The starting design is a helical minibinder of 92 residues. Its target is a VOC family protein from Alphaproteobacteria, possibly a single domain of it.

Target sequence: MMQLTPFLPVRDVEEAVRFYEAVLGFKCTARRAGYAHLKRDQVALRIISAAAGKDMGSPDSQLHLYVDVDDVDQLYNELKEALSELPENRCKPLFNTTYGRREFHVIDNDVTLISFGSPQKREFE

Starting design: DRDERFFREAERRLARALRRSPRARRREANRILEELARVVFRLDSSPEFKARVADLERRVTMSLFRGRRRDAVEYLRQILSLVAADYRRLNH

In silico complex, binder last:
Amino acid sequence: MMQLTPFLPVRDVEEAVRFYEAVLGFKCTARRAGYAHLKRDQVALRIISAAAGKDMGSPDSQLHLYVDVDDVDQLYNELKEALSELPENRCKPLFNTTYGRREFHVIDNDVTLISFGSPQKREFE
Amino acid sequence: DRDERFFREAERRLARALRRSPRARRREANRILEELARVVFRLDSSPEFKARVADLERRVTMSLFRGRRRDAVEYLRQILSLVAADYRRLNH
Repeated sequence: MMQLTPFLPVRDVEEAVRFYEAVLGFKCTARRAGYAHLKRDQVALRIISAAAGKDMGSPDSQLHLYVDVDDVDQLYNELKEALSELPENRCKPLFNTTYGRREFHVIDNDVTLISFGSPQKREFE
Repeated sequence: DRDERFFREAERRLARALRRSPRARRREANRILEELARVVFRLDSSPEFKARVADLERRVTMSLFRGRRRDAVEYLRQILSLVAADYRRLNH
């Protein structure tokens, strides 16, 4: 096995590509009707058109992705200008969890939750 | 004891959070979670304990996003109860 690349259903492939490129620093490496391949570092995503009429906001439809990051503070600081332009309920800024990780969360245009995290180093940050 | 005062006050803060706007409830839940994270960081908690609170905290995050206020407060109350119990066990 070499890597896992999830398929992400989206309502609009071009809007999703713009979001992942501008907000999360991905690069689109392939694009066709109803499909795009995105990559950043060792992380890749396959963006696909969602079925017509799919309720992207349904709890049963929501995806959660966890991205392990070497330095979550450095990544957040790189992205924070773009993240600050999102509605407040679509980004949770850097925080320390009750289970020993330091994380931030982002919700994409199609209600996918993406968590970024590293081990917590200090009680306060 | 400052941590025991926090545990009692957090119960009241959670009860009040149910009546607040979604934004205010989210901010209060996040403040309580940060205070709990500081308590747990000072504890030598087991991997099993951390796995339990990790699952519950993810449920709080998802419940707050979905507007499921009663679920969010209930999961957070469960975290509070677990942390308080672990605190008392490890400080005796």

The binder meets the target through its second and third helices. Along the second, Arg23 forms a salt bridge with target Glu88, Asn30 hydrogen-bonds to target Lys92, and Phe41 rests against the target's tail around Arg122. On the third, Val53, Ala54 and Glu57 gather around the target loop carrying Thr98 and Tyr99, while Met62 and Phe65 cover strand residues Leu113 and Ile107. All structures here are predictions, and every outcome is computed from them rather than measured.

## Positions 33 and 65

With glutamate in place of Leu33 and leucine in place of Phe65, the modelled interaction gets much weaker. Glu33 forms a salt bridge with target Lys92, but binder Asn30 loses its hydrogen bond to that lysine. Leu65 still meets target Ile107, adding Cys91 and Lys92. Either charging a previously nonpolar position or removing the aromatic ring could be responsible. The starting design is retained.

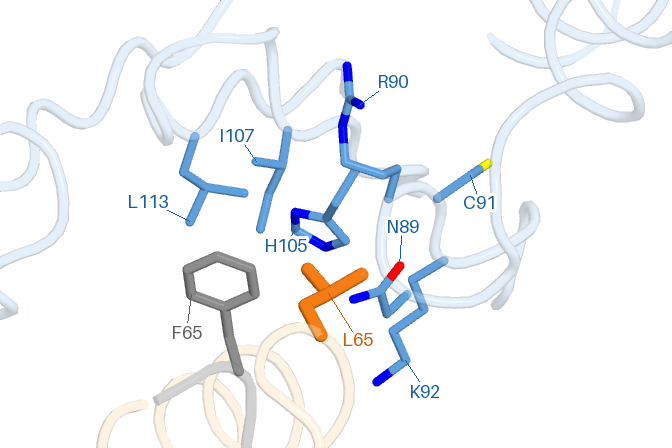
Leucine in place of Phe65 near target Cys91, Lys92 and Ile107, with the old side chain gray, the new one orange and target residues blue. Only one of the repeated predictions is pictured each time, with dashes for its possible hydrogen bonds; only those that persist from model to model count as bonds in the text.

## Positions 53 and 65

Leucine in place of Val53, together with tyrosine in place of Phe65, is predicted to be advantageous. Leu53 lies against target Thr98, and binder Lys50 now meets Tyr99. Tyr65 keeps the contact with target Ile107 and extends to Asn89, Arg90 and Val111, while binder Arg27 gains a salt bridge to Glu88. Fuller coverage of the surface may explain the gain, though the replacements cannot be credited separately. This variant becomes the best design so far.

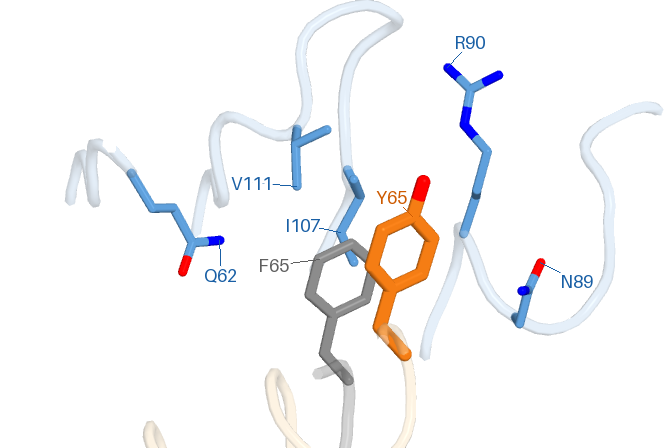
Tyrosine in place of Phe65, with target Asn89, Arg90, Ile107 and Val111.

## Position 53

Glutamate in place of Leu53 makes the design far less likely to bind, by the model. Both side chains touch target Thr98, so a lost contact does not account for the result. More probably, a carboxylate pays heavily for shedding water in a spot that suits a hydrocarbon. Leucine stays.

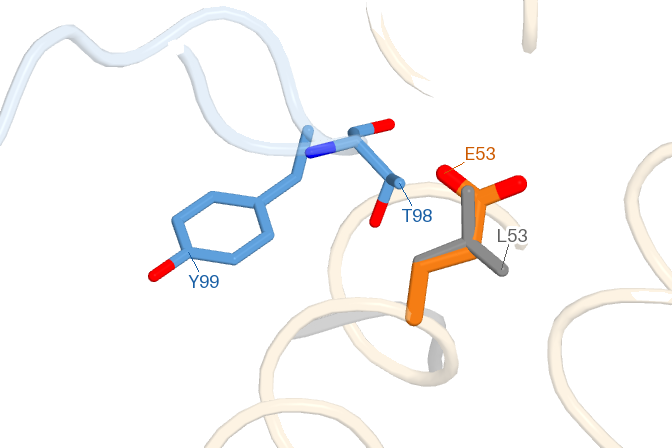
Glutamate in place of Leu53, beside target Thr98 and Tyr99.

## Positions 50 and 54

The modelled interface deteriorates with leucine in place of Lys50 and valine in place of Ala54. Both third-helix positions still touch target Tyr99, but binder Arg38 and Phe41 lose contacts with the end of the target's tail. Valine's branched side chain is less suited to a helix than alanine's, which may contribute. Neither replacement is kept.

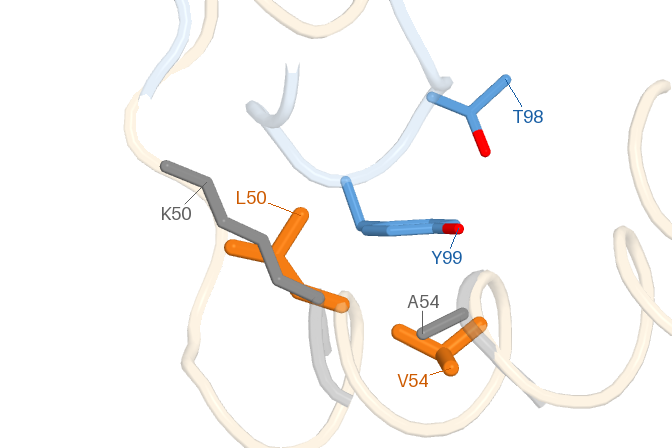
Leucine in place of Lys50 and valine in place of Ala54, with target Thr98 and Tyr99.

## Positions 57 and 66

Isoleucine in place of Glu57 and leucine in place of Arg66 are predicted to be highly damaging as a pair. Glu57 hydrogen-bonds to both the backbone and side chain of target Thr98, and Arg66 to target Gln62 and the Gly57 backbone. Hydrocarbon side chains can do neither: Ile57 merely leans on Thr98 and Tyr99, and Leu66 hardly reaches the target. The lost bonds are a likely cause, and the variant is set aside.

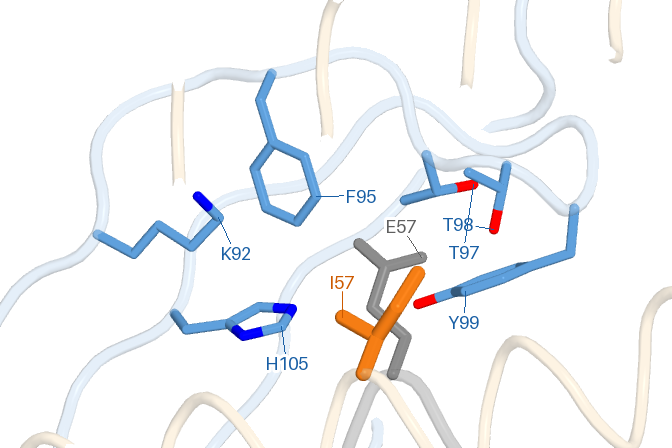
Isoleucine in place of Glu57, near target Thr97, Thr98 and Tyr99.

## Position 40

The modelled interaction gets stronger with alanine in place of Val40. The valine, on the second helix, only grazes target Thr98, yet the smaller alanine sits firmly against it. Binder Glu57 also closes on Thr98, and Leu53 reaches Tyr99. Removing bulk seems to let the target loop settle more deeply between the helices. This is now the best design so far, carrying Ala40, Leu53 and Tyr65.

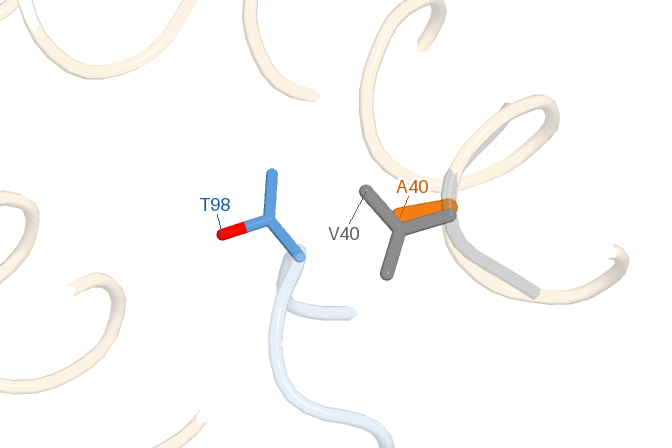
Alanine in place of Val40, next to target Thr98.

## Positions 50 and 62

Arginine in place of Lys50, combined with phenylalanine in place of Met62, greatly weakens the modelled interaction. Arg50 meets target Tyr99 as lysine does, although binder Leu53 loses touch with it. Met62 reaches target Gln62, Ile107 and Leu113, whereas Phe62 contacts Pro59 and Gln62 and leaves the hydrophobic pair. A rigid ring may be unable to follow methionine's flexible path. The variant is dropped.

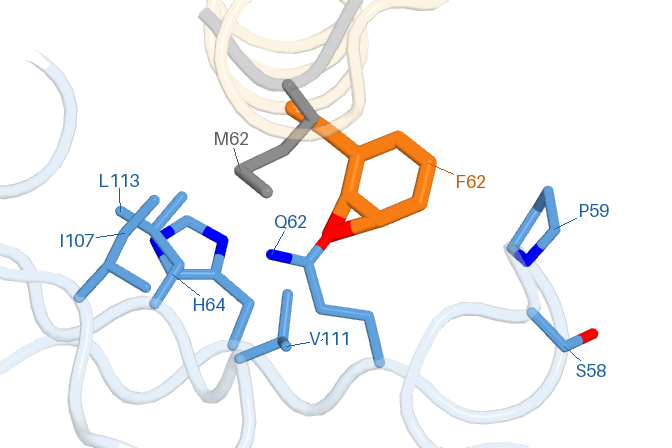
Phenylalanine in place of Met62, with target Pro59, Gln62, Ile107 and Leu113.

## Position 36

With glutamate in place of Leu36, the design is much less likely to bind, by the model. No reliable arrangement of the complex emerges, so new contacts cannot be read. Leu36 only brushes target Thr98 and may mainly support the binder's own helices, a role poorly served by a charge. Leucine is retained.

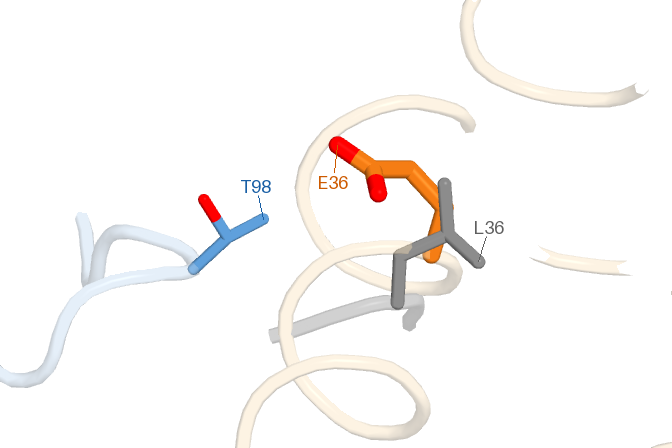
Glutamate in place of Leu36, shown with target Thr98.

## Positions 50 and 54 again

Arginine in place of Lys50 and glutamine in place of Ala54 are predicted to be tolerated, with essentially no change. Both keep contact with target Tyr99, suggesting that this edge of the interface has room for long polar side chains. The result also casts suspicion on Phe62 in the earlier variant containing Arg50. With no gain, neither replacement is adopted.

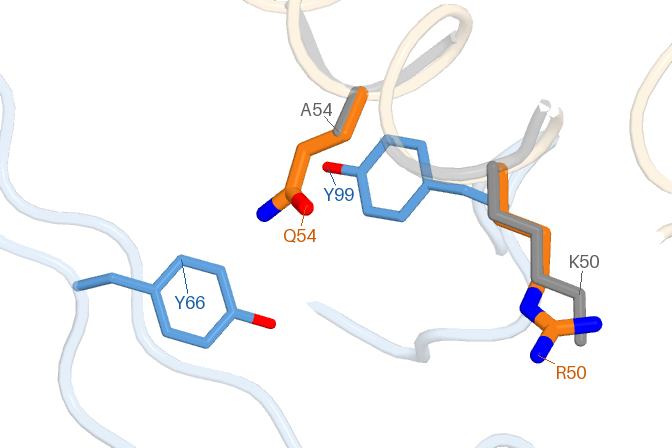
Glutamine in place of Ala54 and arginine in place of Lys50, with target Tyr66 and Tyr99.

## Positions 36 and 79

Phenylalanine in place of Leu36 and histidine in place of Ile79 make the modelled interface deteriorate sharply. Phe36 remains marginal to the target. His79, on the fourth helix, hydrogen-bonds to target Thr98, but binder Glu57 loses its own bonds to that residue and pairs with target Lys92. The new rings may crowd the space around Thr98, so that a new bond displaces more useful ones. Both are discarded.

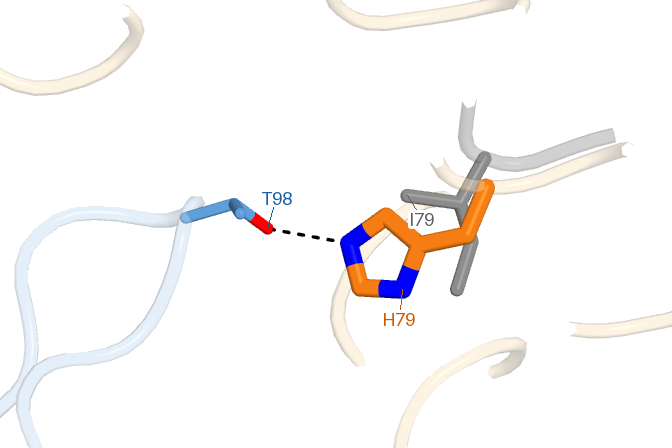
Histidine in place of Ile79, beside target Thr98.

## Position 41

Alanine in place of Phe41 leaves the modelled interaction about as strong as before. The ring lies against target Gln120 and Arg122, while alanine keeps only a faint touch on Gln120. This contact with the tail apparently contributes little, despite the size of the side chain. The best design so far keeps phenylalanine.

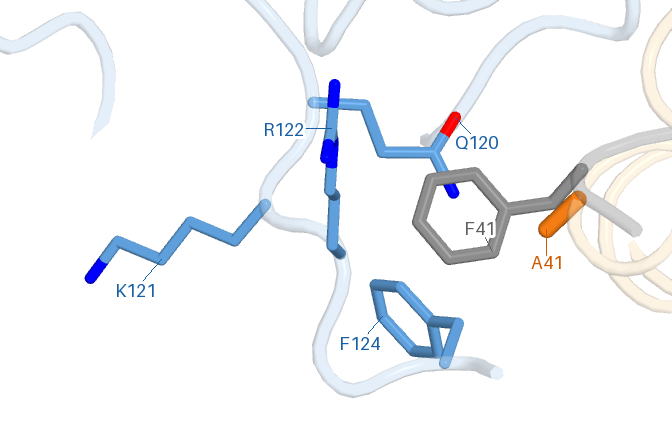
Alanine in place of Phe41, with target Gln120, Lys121, Arg122 and Phe124.

## Positions 41 and 57

Tryptophan in place of both Phe41 and Glu57 is predicted to be severely damaging. Trp41 adds contact with target Lys121. Trp57 spreads onto target Lys92 and Phe95 and still hydrogen-bonds to Thr98, but the bond to its backbone is gone. Binder Arg23 and Arg26 also lose contacts around target Glu88, suggesting that the added bulk shifts the binder. The variant is not carried forward.

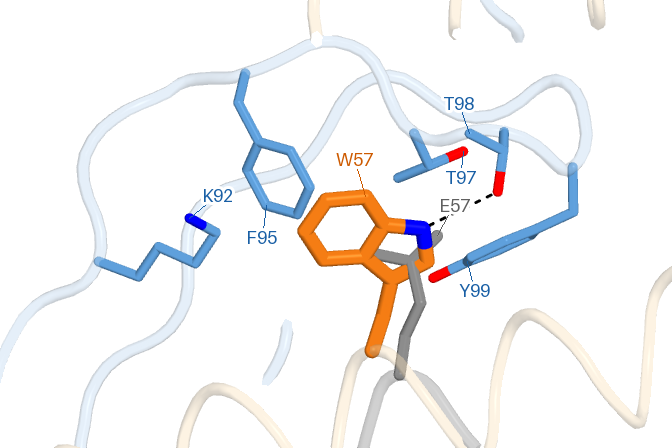
Tryptophan in place of Glu57, among target Lys92, Phe95, Thr97, Thr98 and Tyr99.

## Position 65

Restoring phenylalanine in place of Tyr65 makes the design about equally likely to bind, by the model. Either ring covers target Asn89, Ile107 and Val111, and phenylalanine also touches Arg90. The hydroxyl therefore seems dispensable, which hints that Leu53 mattered more when the two arrived together. Tyrosine stays.

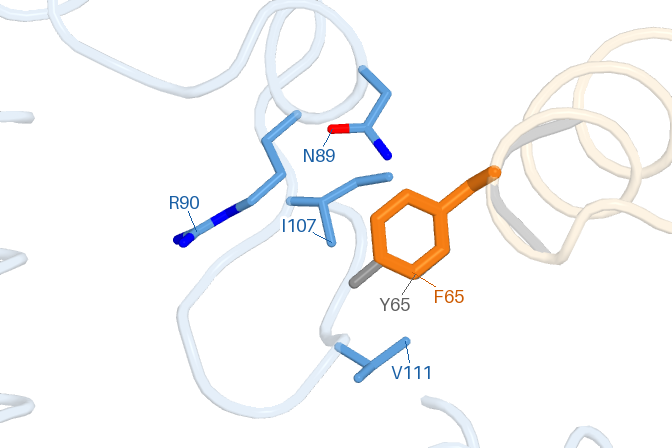
Phenylalanine in place of Tyr65, with target Asn89, Arg90, Ile107 and Val111.

## Position 26

Asparagine in place of Arg26 weakens the modelled interaction. The arginine, on the second helix, forms a salt bridge with target Glu88 and lies against Asn89. Short, neutral asparagine makes no lasting contact, and binder Arg27 loses its bridge to Glu88 as well. Reach and positive charge both appear useful here, and Arg26 is kept.

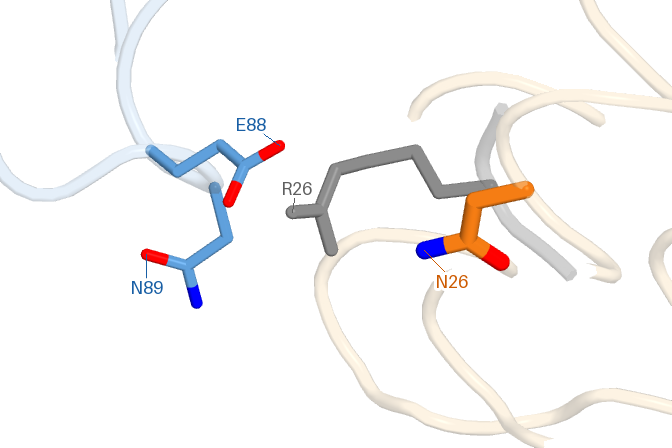
Asparagine in place of Arg26, near target Glu88 and Asn89.

## Positions 53 and 58

The modelled interaction gets far weaker with aspartate in place of Leu53 and asparagine in place of Arg58. Asp53 keeps contact with target Thr98 and Tyr99 and even adds a hydrogen bond to Thr98. Asn58 only skims target His64, on which the longer arginine rests. Either could be costly, though the outcome agrees with the earlier penalty for an acid at position 53. Neither is retained.

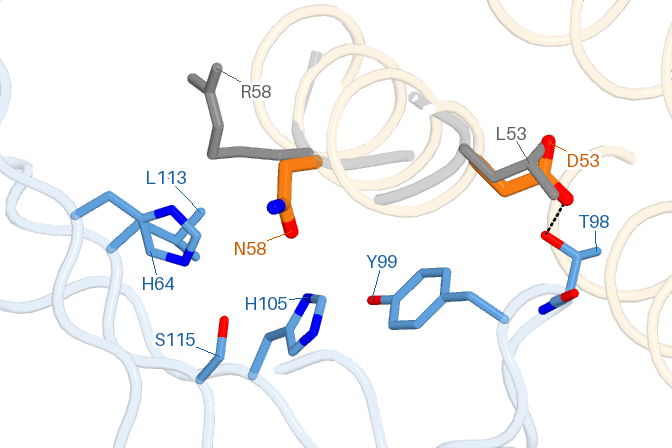
Asparagine in place of Arg58 and aspartate in place of Leu53, with target His64, Thr98 and Tyr99.

## Positions 23 and 62

Tyrosine in place of Arg23, with threonine in place of Met62, brings a large deterioration of the modelled interface. Tyr23 touches target Glu88 but cannot form a salt bridge, and binder Arg27 loses its bridge too. Thr62 appears too short, missing target Ile107 and scarcely reaching Gln62 and Leu113. Charge pairing and hydrophobic contact suffer together, so their effects cannot be separated. The variant is set aside.

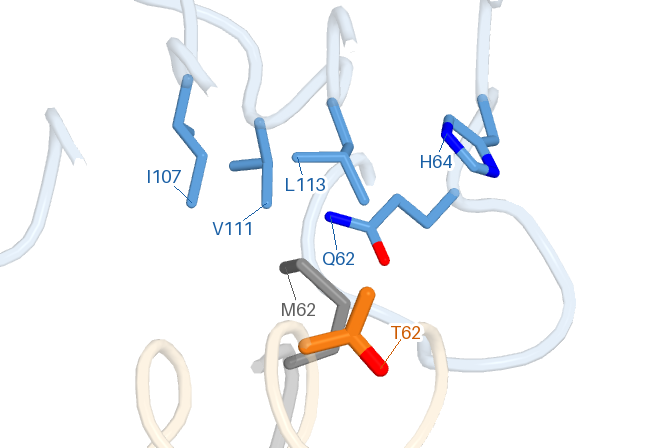
Threonine in place of Met62, with target Gln62, Ile107 and Leu113.

## Positions 23 and 37

Glutamate in place of Arg23 and valine in place of Ala37 leave the design far less likely to bind, by the model. The prediction finds no dependable placement for the binder. Glu23 would put a negative charge near target Glu88, and Val37 would add bulk where alanine fits closely against target Asn96, Thr97 and Thr98. Both explanations are plausible but unconfirmed, and neither replacement is kept.

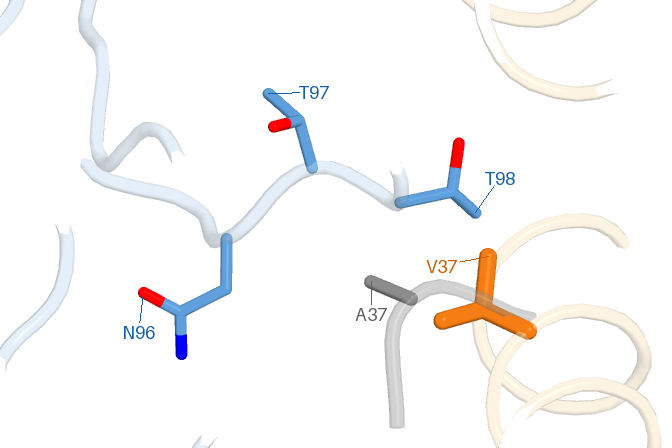
Valine in place of Ala37, shown with target Asn96, Thr97 and Thr98.

## What the target wants from a binder

The best design overall has alanine in place of Val40, leucine in place of Val53 and tyrosine in place of Phe65. Its interface is predicted with confidence, and its modelled interaction is much stronger than that of the starting design.

Final design: DRDERFFREAERRLARALRRSPRARRREANRILEELARVAFRLDSSPEFKARLADLERRVTMSLYRGRRRDAVEYLRQILSLVAADYRRLNH

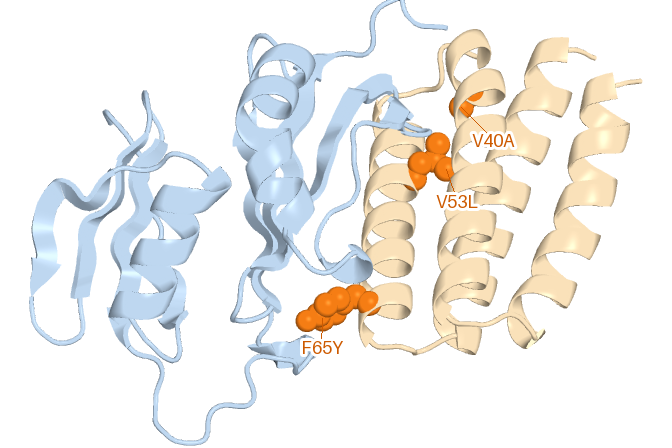
The final complex, with the target pale blue, the binder pale orange and the side chains that differ from the start as orange spheres.

The predictions favor a close fit around the target's Thr98 and Tyr99 loop, with small alanine at binder position 40, nonpolar leucine at 53 and uncharged leucine at 36. They favor arginine at 26, facing target Glu88 alongside binder Arg23 and Arg27. Over target Ile107 and Val111, either aromatic ring tried at 65 serves.

Evidence from paired replacements is less direct, but supports keeping binder Ala37 against the loop, Glu57 hydrogen-bonded to Thr98, flexible Met62 on the hydrophobic strands, and long arginines at 58 and 66. Position 41 tolerates a small side chain, and 50 and 54 accept long polar ones.

The changes to avoid, by the model, are acids at 36 or 53, loss of positive charge opposite Glu88 and, probably, large rings crowding Thr98. A new hydrogen bond or salt bridge is no assurance of a stronger predicted interaction, especially when it displaces an existing one.